The target is small ribosomal subunit protein bS20 from Candidatus Jorgensenbacteria.

Target sequence: MPRTKTAKKALRQNVRRRKQNLGRKKQLRDALKTYRAALAAGKKDEARAALPRVYQTLDKLAKVHILKRGKAKRMKSRMAKKINPR

Starting minibinder sequence: SSEEEKETFAELKKAIAKVKANPDKYDEFDIVTISEMAEDLPDDAESAALLKDLAELDEELAKSDKYSKEDKKDLKENAKLANALADEIAAQ

Modelled complex:
């Protein structure tokens, strides 16, 4: 059994995880851009349609500890209020 | 192949030197890409030494306020793994 591959496998897994986390950060940035662009254009229905994607990316970042859960919760609340004011 | 491995070695060595000379010029994606190149190194003494150089770079970058606490943890883990791989190669 080749034990010389243990560190190589762990290195590959570490790199893969780091690339996934970078991708998640980019996905959040892109989702926020879509939401904000729709709001700026006055297209509230399109902004509302963009929220599930933003929520999904915020929750994922919080789950992997890139973003604090309290911050994710506050961001969701603020975005929902902008398209569904009371 | 041997030619592709020699190209990877030369490219990685050059990339490590560039980042060490001007670390503020490179972002987290650049650093992850450098780490990825190390996966394709051959199992020889020169590559083991280069892995030690990579580990040293990772540790130096982890001292920078540029990176988040989580990113610093990833850099330190990569340094540990690069050192371990270098040691495994040297033991053969």
């Amino acid at each position: 059994m080749p034990r010389t591959k243990t560190a190589k496998k762990a290195l590959r897994q570490n790199v893969r995880r780091r690339k996934q986390n970078l991708g998640r950060k980019k996905q959040l940035r892109d989702a926020l851009k879509t939401y904000r662009a729709a709001l700026a254009a006055g297209k509230k229905d399109e902004a509302r349609a963009a929220l599930p994607r933003v929520y999904q990316t915020l929750d994922k970042l919080a789950k992997v500890h890139i973003l604090k859960r309290g911050k994710a919760k506050r961001m969701k609340s603020r975005m929902a209020k902008k398209i569904n004011p009371r | 192949s041997s030619e592709e491995e020699k190209e990877t070695f030369a490219e990685l060595k050059k990339a490590i030197a560039k980042v060490k000379a001007n670390p503020d010029k490179y972002d987290e994606f650049d650093i992850v890409t450098i780490s990825e190149m190390a996966e394709d190194l051959p199992d020889d003494a020169e590559s083991a030494a280069l892995l030690k150089d990579l580990a040293e770079l990772d540790e130096e970058l982890a001292k920078s306020d540029k990176y988040s606490k989580e990113d610093k943890k990833d850099l330190k883990e990569n340094a540990k793994l690069a050192n371990a791989l270098a040691d495994e190669i040297a033991a053969q």

All structures and binding effects here are computed, not measured, and the predictions may be mistaken.

## Mutant 1

What does Gln92Ser do at the binder's C-terminus?

Prediction: Binding is essentially unchanged. Gln92 hydrogen-bonds to target Thr4, whereas the shorter serine finds no lasting partner, and the pose shifts. That bond seems to contribute little. The starting design remains the incumbent, the best so far.

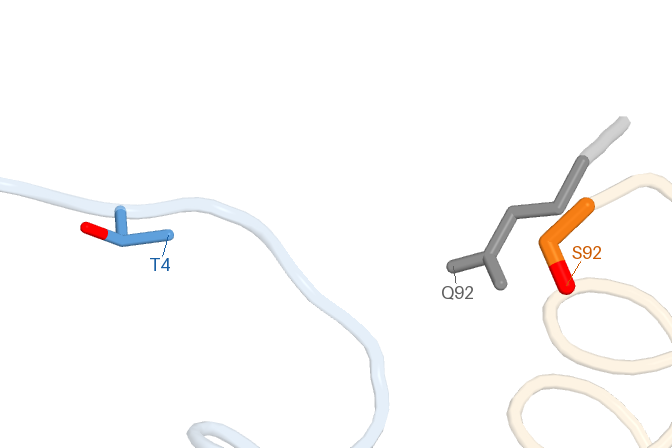
Gln92Ser beside target Thr4, with the old side chain gray, the new one orange and target residues blue. Each close-up shows one of several predicted models, with close polar atoms joined by dashes; the text goes by what most predictions agree on, which may be fewer bonds.

## Mutant 2

How does Leu81Asn, in the binder's helix 4, compare?

Prediction: It outperforms in silico and becomes the incumbent. Leucine rests against target Ala10, Leu11 and Asn14. Asparagine keeps Ala10 and Leu11 and hydrogen-bonds to the Ala10 backbone. Binder Asp74 gains a backbone hydrogen bond with target Asn14, and binder Glu77 a salt bridge to target Arg17, so a compact polar residue may let the helix settle better.

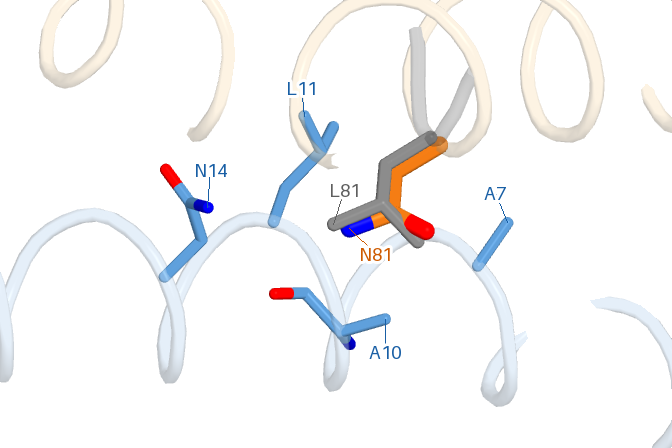
Leu81Asn among target Ala7, Ala10, Leu11 and Asn14.

## Mutant 3

What follows from Glu70Gln and Asp71Glu, neighbors in helix 4?

Prediction: The pair is predicted to improve binding, and both edits are kept. Glu70 only grazes target His65, while neutral glutamine lies against both His65 and Ile66. Glu71 preserves the aspartate's salt bridge to target Lys25 and, being longer, also reaches Ile66. Together they appear to secure this target loop.

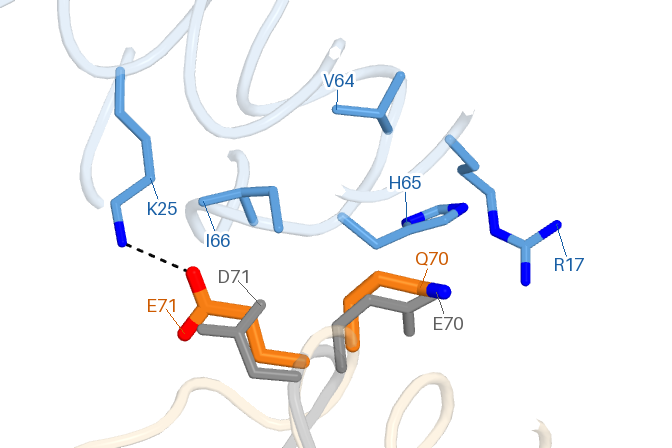
Glu70Gln and Asp71Glu near target Lys25, His65 and Ile66.

## Mutant 4

Further along helix 4, what about Leu85Glu with Glu88Leu?

Prediction: The mutant falls far behind, with no reliable pose from which to read new contacts. In the incumbent, Leu85 nestles among target Thr4, Ala7, Lys8 and Leu11, and Glu88 pairs with target Arg3. Burying a charge in the leucine's largely nonpolar seat is a plausible cost, though neither edit is tested alone.

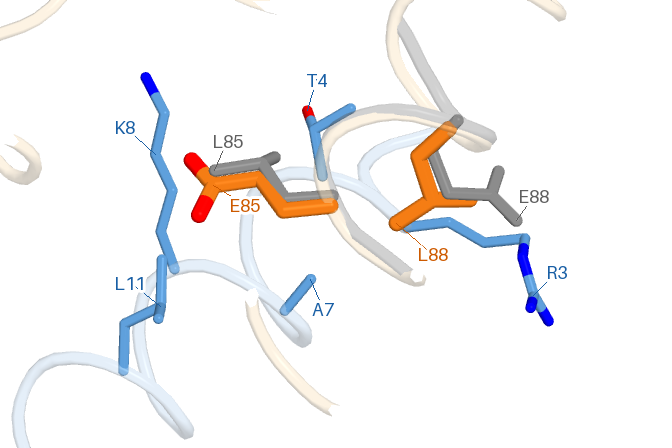
Leu85Glu and Glu88Leu, laid onto the incumbent's pose, near target Arg3, Thr4, Ala7, Lys8 and Leu11.

## Mutant 5

How does the binder's helix 2 respond to Phe29Met and Glu39Ile?

Prediction: Predicted binding is stronger, making this the incumbent. Methionine leans on target Leu22 as phenylalanine did. Position 39 trades contact with target Arg12 and Val15 for Leu11 and Arg12, which may suit a hydrophobic side chain. Binder Asn81 loses its hydrogen bond to target Ala10, so that bond seems dispensable.

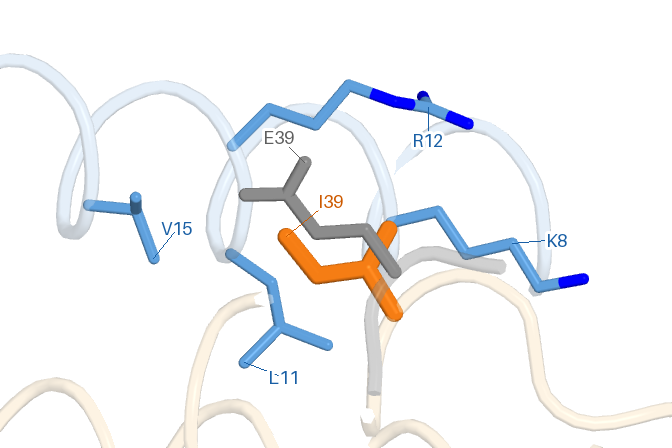
Glu39Ile with target Lys8, Leu11, Arg12 and Val15.

## Mutant 6

What happens with two aromatics, Ile39Trp and Asn81Tyr?

Prediction: This is expected to be a much weaker binder. Trp39 keeps target Arg12 but exchanges Leu11 for Val15, while Tyr81 touches target Ala10 and Leu11 as asparagine did. Binder Leu85 also loses Leu11, and binder Asp43 its salt bridge to target Lys8. The rings may be too bulky for the space around Leu11.

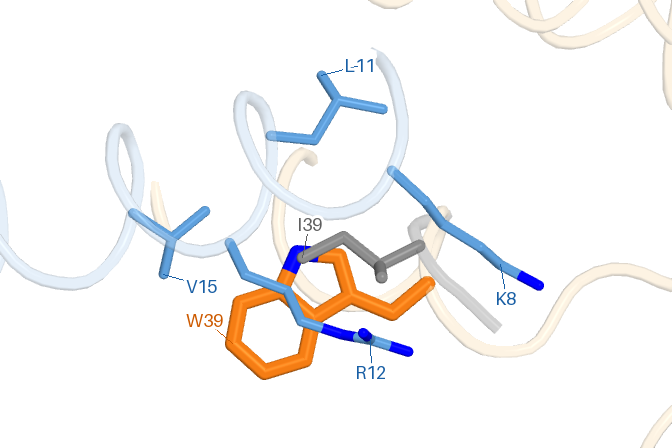
Ile39Trp with target Lys8, Leu11, Arg12 and Val15.

## Mutant 7

In the loop after helix 2, what do Leu41Asn and Asp43Tyr bring?

Prediction: They are predicted to impair binding severely. Leu41 only brushes target Lys8, but Asp43 forms a salt bridge with it, and neither replacement holds any target contact. Binder Glu28 and Ser35 also let go of target Lys25 and Arg18, respectively. Losing an acid beside so basic a target probably contributes.

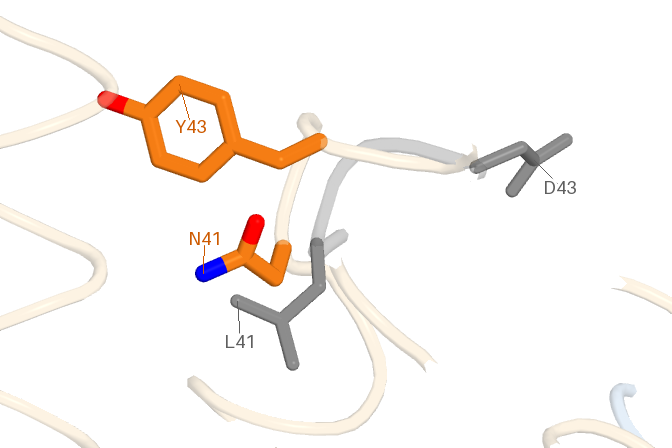
Asp43Tyr and Leu41Asn, with the old binder laid onto the new pose and no target residue near enough to draw.

## Mutant 8

Binder positions 28 and 71 both pair with target Lys25, so how do Glu28Asp and Glu71Leu fare?

Prediction: The mutant underperforms badly in silico. Asp28 retains that salt bridge and the contact with target Leu22. Leu71 cannot pair with a charge, leaves target Lys25 and Ile66, and merely skims Arg18. Binder Ser68 and Gln70 lose contacts with the target loop too, making position 71 the likelier cause.

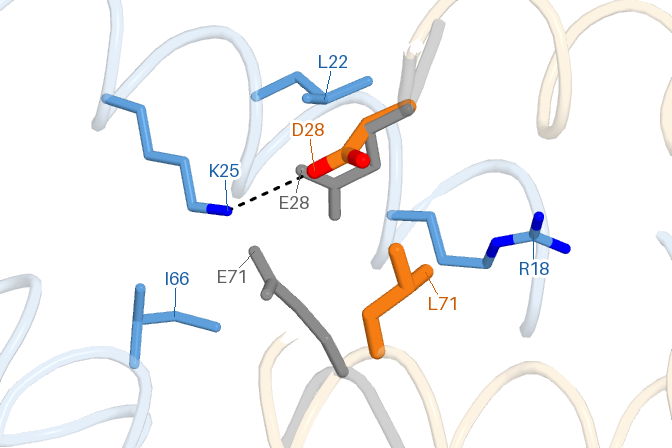
Glu28Asp and Glu71Leu near target Arg18, Leu22, Lys25 and Ile66.

## Mutant 9

What of Ser35Asn in helix 2 with Asp74Tyr in helix 4?

Prediction: Predicted binding is far weaker. Asn35 gives up the serine's hydrogen bond to target Arg18. Tyr74 lies along target Arg17 and Arg18 and hydrogen-bonds to Asn21, but forfeits the aspartate's salt bridge to Arg17 and backbone bond with Asn14. The new contacts apparently cannot replace the polar partners these arginines had.

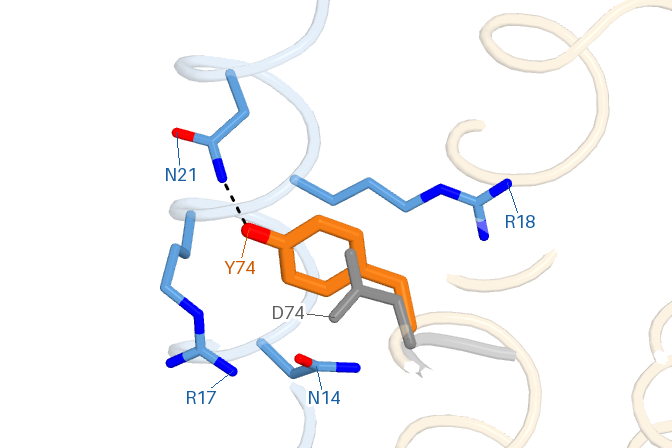
Asp74Tyr, with the old binder laid onto the new pose, near target Asn14, Arg17, Arg18 and Asn21.

## Mutant 10

What does Glu71Asp, restoring the starting residue, do by itself?

Prediction: It comes out behind in the prediction. The salt bridge to target Lys25 survives, but the shorter side chain no longer meets target Ile66, and binder Ser68 loses Ile66 as well. With charge unchanged, this single edit suggests that reach matters here.

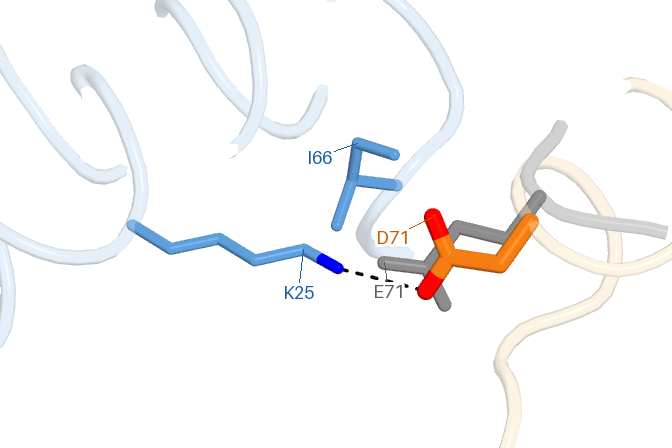
Glu71Asp with target Lys25 and Ile66.

## Mutant 11

How do Gln70Asn and Asn78Tyr, both in helix 4, compare?

Prediction: The result is expected to be a weaker binder. Asn70 only grazes target His65 and Ile66, where glutamine sat snugly, and binder Ser68 and Glu71 also release Ile66. Tyr78 keeps the asparagine's contact with target Asn14 and adds Leu11, which seemingly fails to offset the looser hold on the loop.

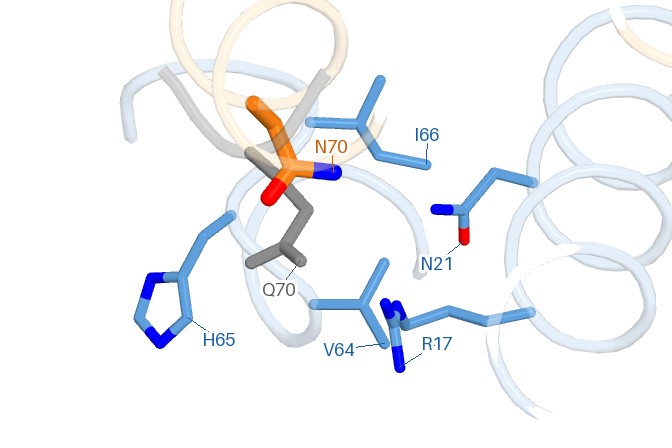
Gln70Asn near target Asn21, His65 and Ile66.

## Mutant 12

Back in helix 2, what comes of Ile31Val and Val32Gly?

Prediction: The mutant underperforms by a wide margin in silico. Position 31 hardly meets target Arg18 either way. Val32, however, fits against target Arg18, Lys19 and Leu22, and glycine has no side chain to fill that space. Lost packing is a likely cost, as is glycine's tendency to weaken helices.

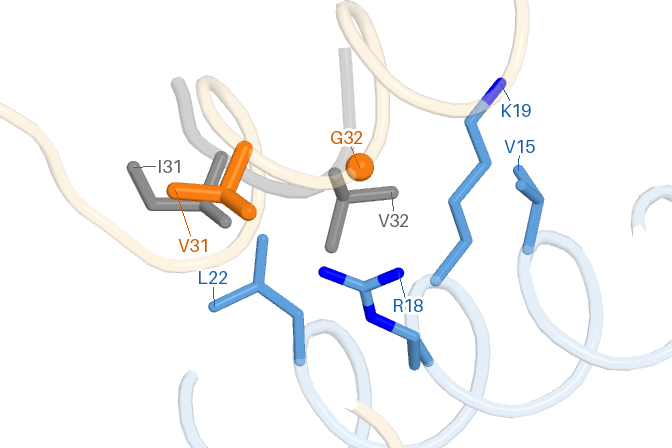
Val32Gly and Ile31Val near target Val15, Arg18, Lys19 and Leu22.

## Mutant 13

What about Glu36Tyr in helix 2 with Asn81Trp in helix 4?

Prediction: Binding is predicted to be greatly impaired, and no trustworthy pose emerges. In the incumbent, Glu36 touches target Val15 and forms a salt bridge with Lys19, which tyrosine cannot do. Tryptophan may also crowd target Ala10 and Leu11, where Asn81 sits, but the effects cannot be separated.

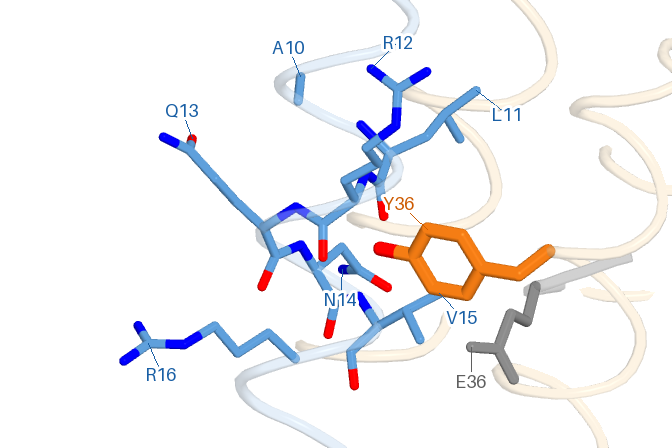
Glu36Tyr, laid onto the incumbent's pose, near target Arg12, Val15 and Arg16.

## Mutant 14

How does helix 2 take Val32Ala and Ile39Gly?

Prediction: Predicted binding is weaker. Ala32 still touches target Arg18 and Lys19 but falls short of Leu22. Gly39 loses the isoleucine's packing against target Leu11 and Arg12. Both edits remove hydrophobic surface, and small gains elsewhere do not appear to compensate.

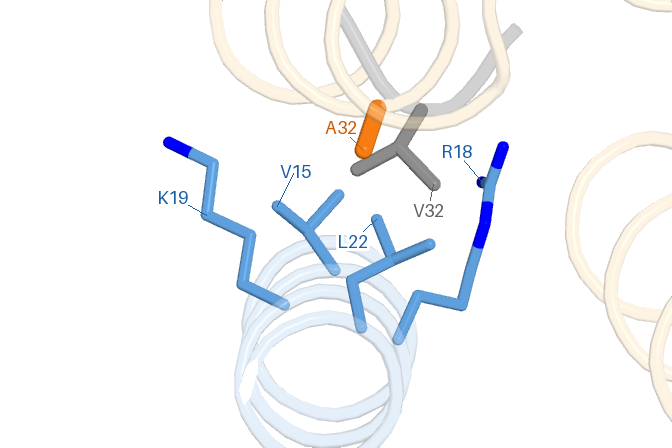
Val32Ala with target Val15, Arg18, Lys19 and Leu22.

## Mutant 15

What follows from Ser68Ile, in a binder loop, and Glu88Asp?

Prediction: The mutant comes out far behind in the prediction. Ile68 touches target Ile66 as serine did, but binder Gln70 and Glu71 lose contacts with that loop. Asp88 misses the glutamate's salt bridge to target Arg3, and the pose shifts. With both ends of the interface disturbed, either edit could be responsible.

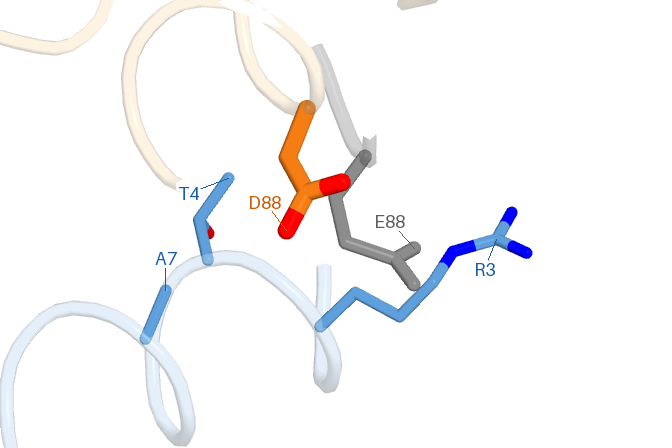
Glu88Asp near target Arg3, Thr4 and Ala7.

## Mutant 16

What if Gln70Asn is paired with Glu77Arg, also in helix 4?

Prediction: This is expected to be a far weaker binder. Asn70 again slips from target His65 and Ile66. Arg77 touches target Asn14 but replaces the glutamate's salt bridge to Arg17 with a nearby like charge. Repulsion may explain why the drop exceeds that of mutant 11.

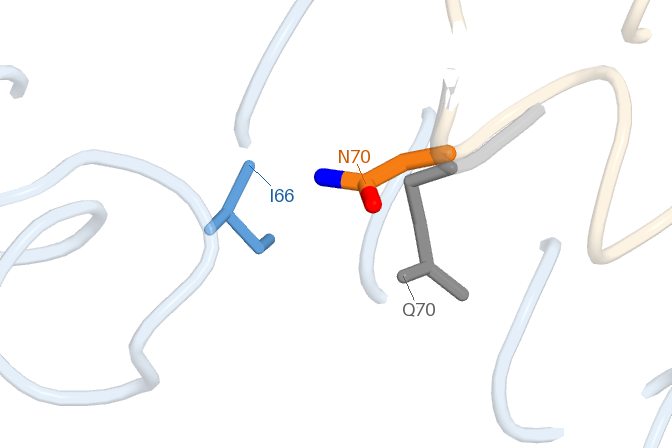
Gln70Asn beside target Ile66, with the old binder laid onto the new pose.

## Mutant 17

And how do Gln70Leu and Asn78Gly fare?

Prediction: They underperform heavily in silico. Leu70 holds target Ile66 but not His65, and Gly78 all but loses the asparagine's contact with target Asn14. Binder Ser35 and Asp43 also lose their bonds to target Arg18 and Lys8, respectively. Leucine may suit the histidine poorly, and glycine may loosen helix 4.

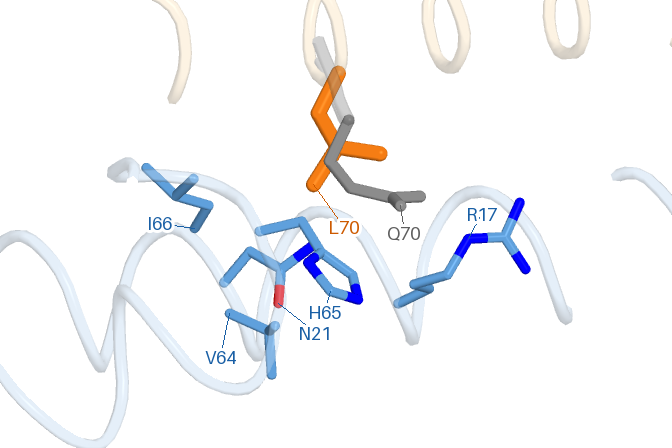
Gln70Leu near target Asn21, His65 and Ile66.

## Mutant 18

What is the effect of Met29Lys together with Glu88Asn?

Prediction: The mutant comes out ahead in the prediction and becomes the incumbent. Lysine's hydrocarbon stem meets target Leu22 as methionine did. Asn88 exchanges the salt bridge with target Arg3 for a hydrogen bond to its backbone, and binder Glu28 switches from target Lys25 to Arg18. These swaps do not clearly explain the gain or assign it to one edit.

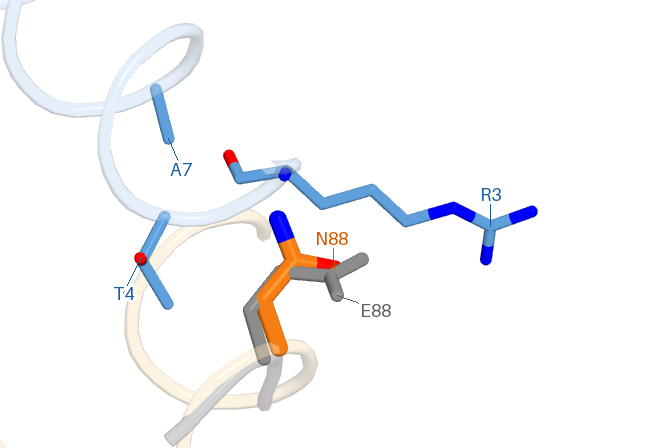
Glu88Asn with target Arg3, Thr4 and Ala7.

## Mutant 19

What do Ile31Met and Asn88Ile change?

Prediction: Binding is about level, and the incumbent stays. Position 31 still scarcely touches target Arg18. Ile88 loses the backbone hydrogen bond but rests against target Arg3 and Thr4, while binder Asp43 gains a hydrogen bond to Thr4. The new contacts may balance the lost one.

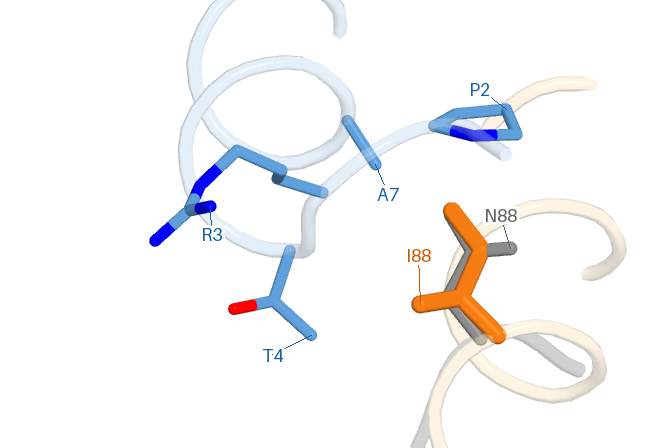
Asn88Ile with target Pro2, Arg3, Thr4 and Ala7.

## What the target wants

Mutant 18 is the best overall, carrying Phe29Lys, Glu39Ile, Glu70Gln, Asp71Glu, Leu81Asn and Glu88Asn. It is expected to be a much stronger binder than the start, and its interface is modelled with confidence.

Final sequence: SSEEEKETFAELKKAIAKVKANPDKYDEKDIVTISEMAIDLPDDAESAALLKDLAELDEELAKSDKYSKQEKKDLKENAKNANALADNIAAQ

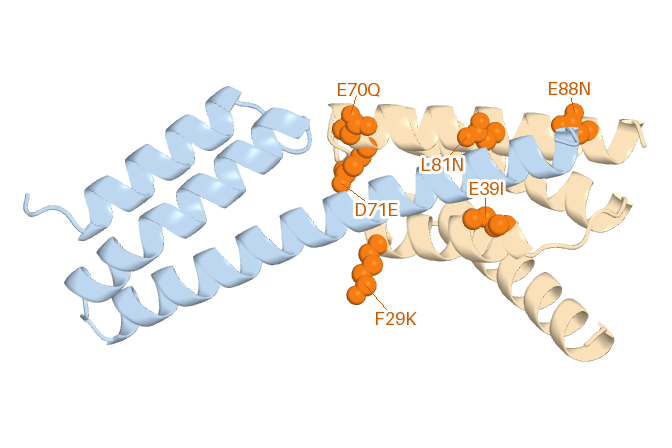
The final complex, with the target pale blue, the binder pale orange and side chains that differ from the start as orange spheres.

The predictions favor a binder whose helices 2 and 4 meet the target's basic residues with acids: Glu28 for target Arg18, Glu36 for Lys19, Glu71 for Lys25, and Asp74 and Glu77 for Arg17, with the loop's Asp43 for Lys8. Binder Ser35 adds a hydrogen bond to target Arg18.

Between these, they favor medium-sized hydrophobic side chains: binder Val32 against target Leu22, and binder Ile39 and Leu85 around target Leu11, with compact Asn81 alongside. The target's His65 and Ile66 seem to want the reach of binder Gln70 and Glu71. Binder positions 29 and 92 look tolerant, and position 88 accepts asparagine or isoleucine.

The predictions disfavor large aromatics around target Leu11, glycine at the binder's packing positions, a charge at 85, a positive residue facing target Arg17, and shorter side chains at 70 and 71. Most of these lessons come from paired edits, and only the gain from Asn81 and the preference for glutamate over aspartate at 71 are isolated.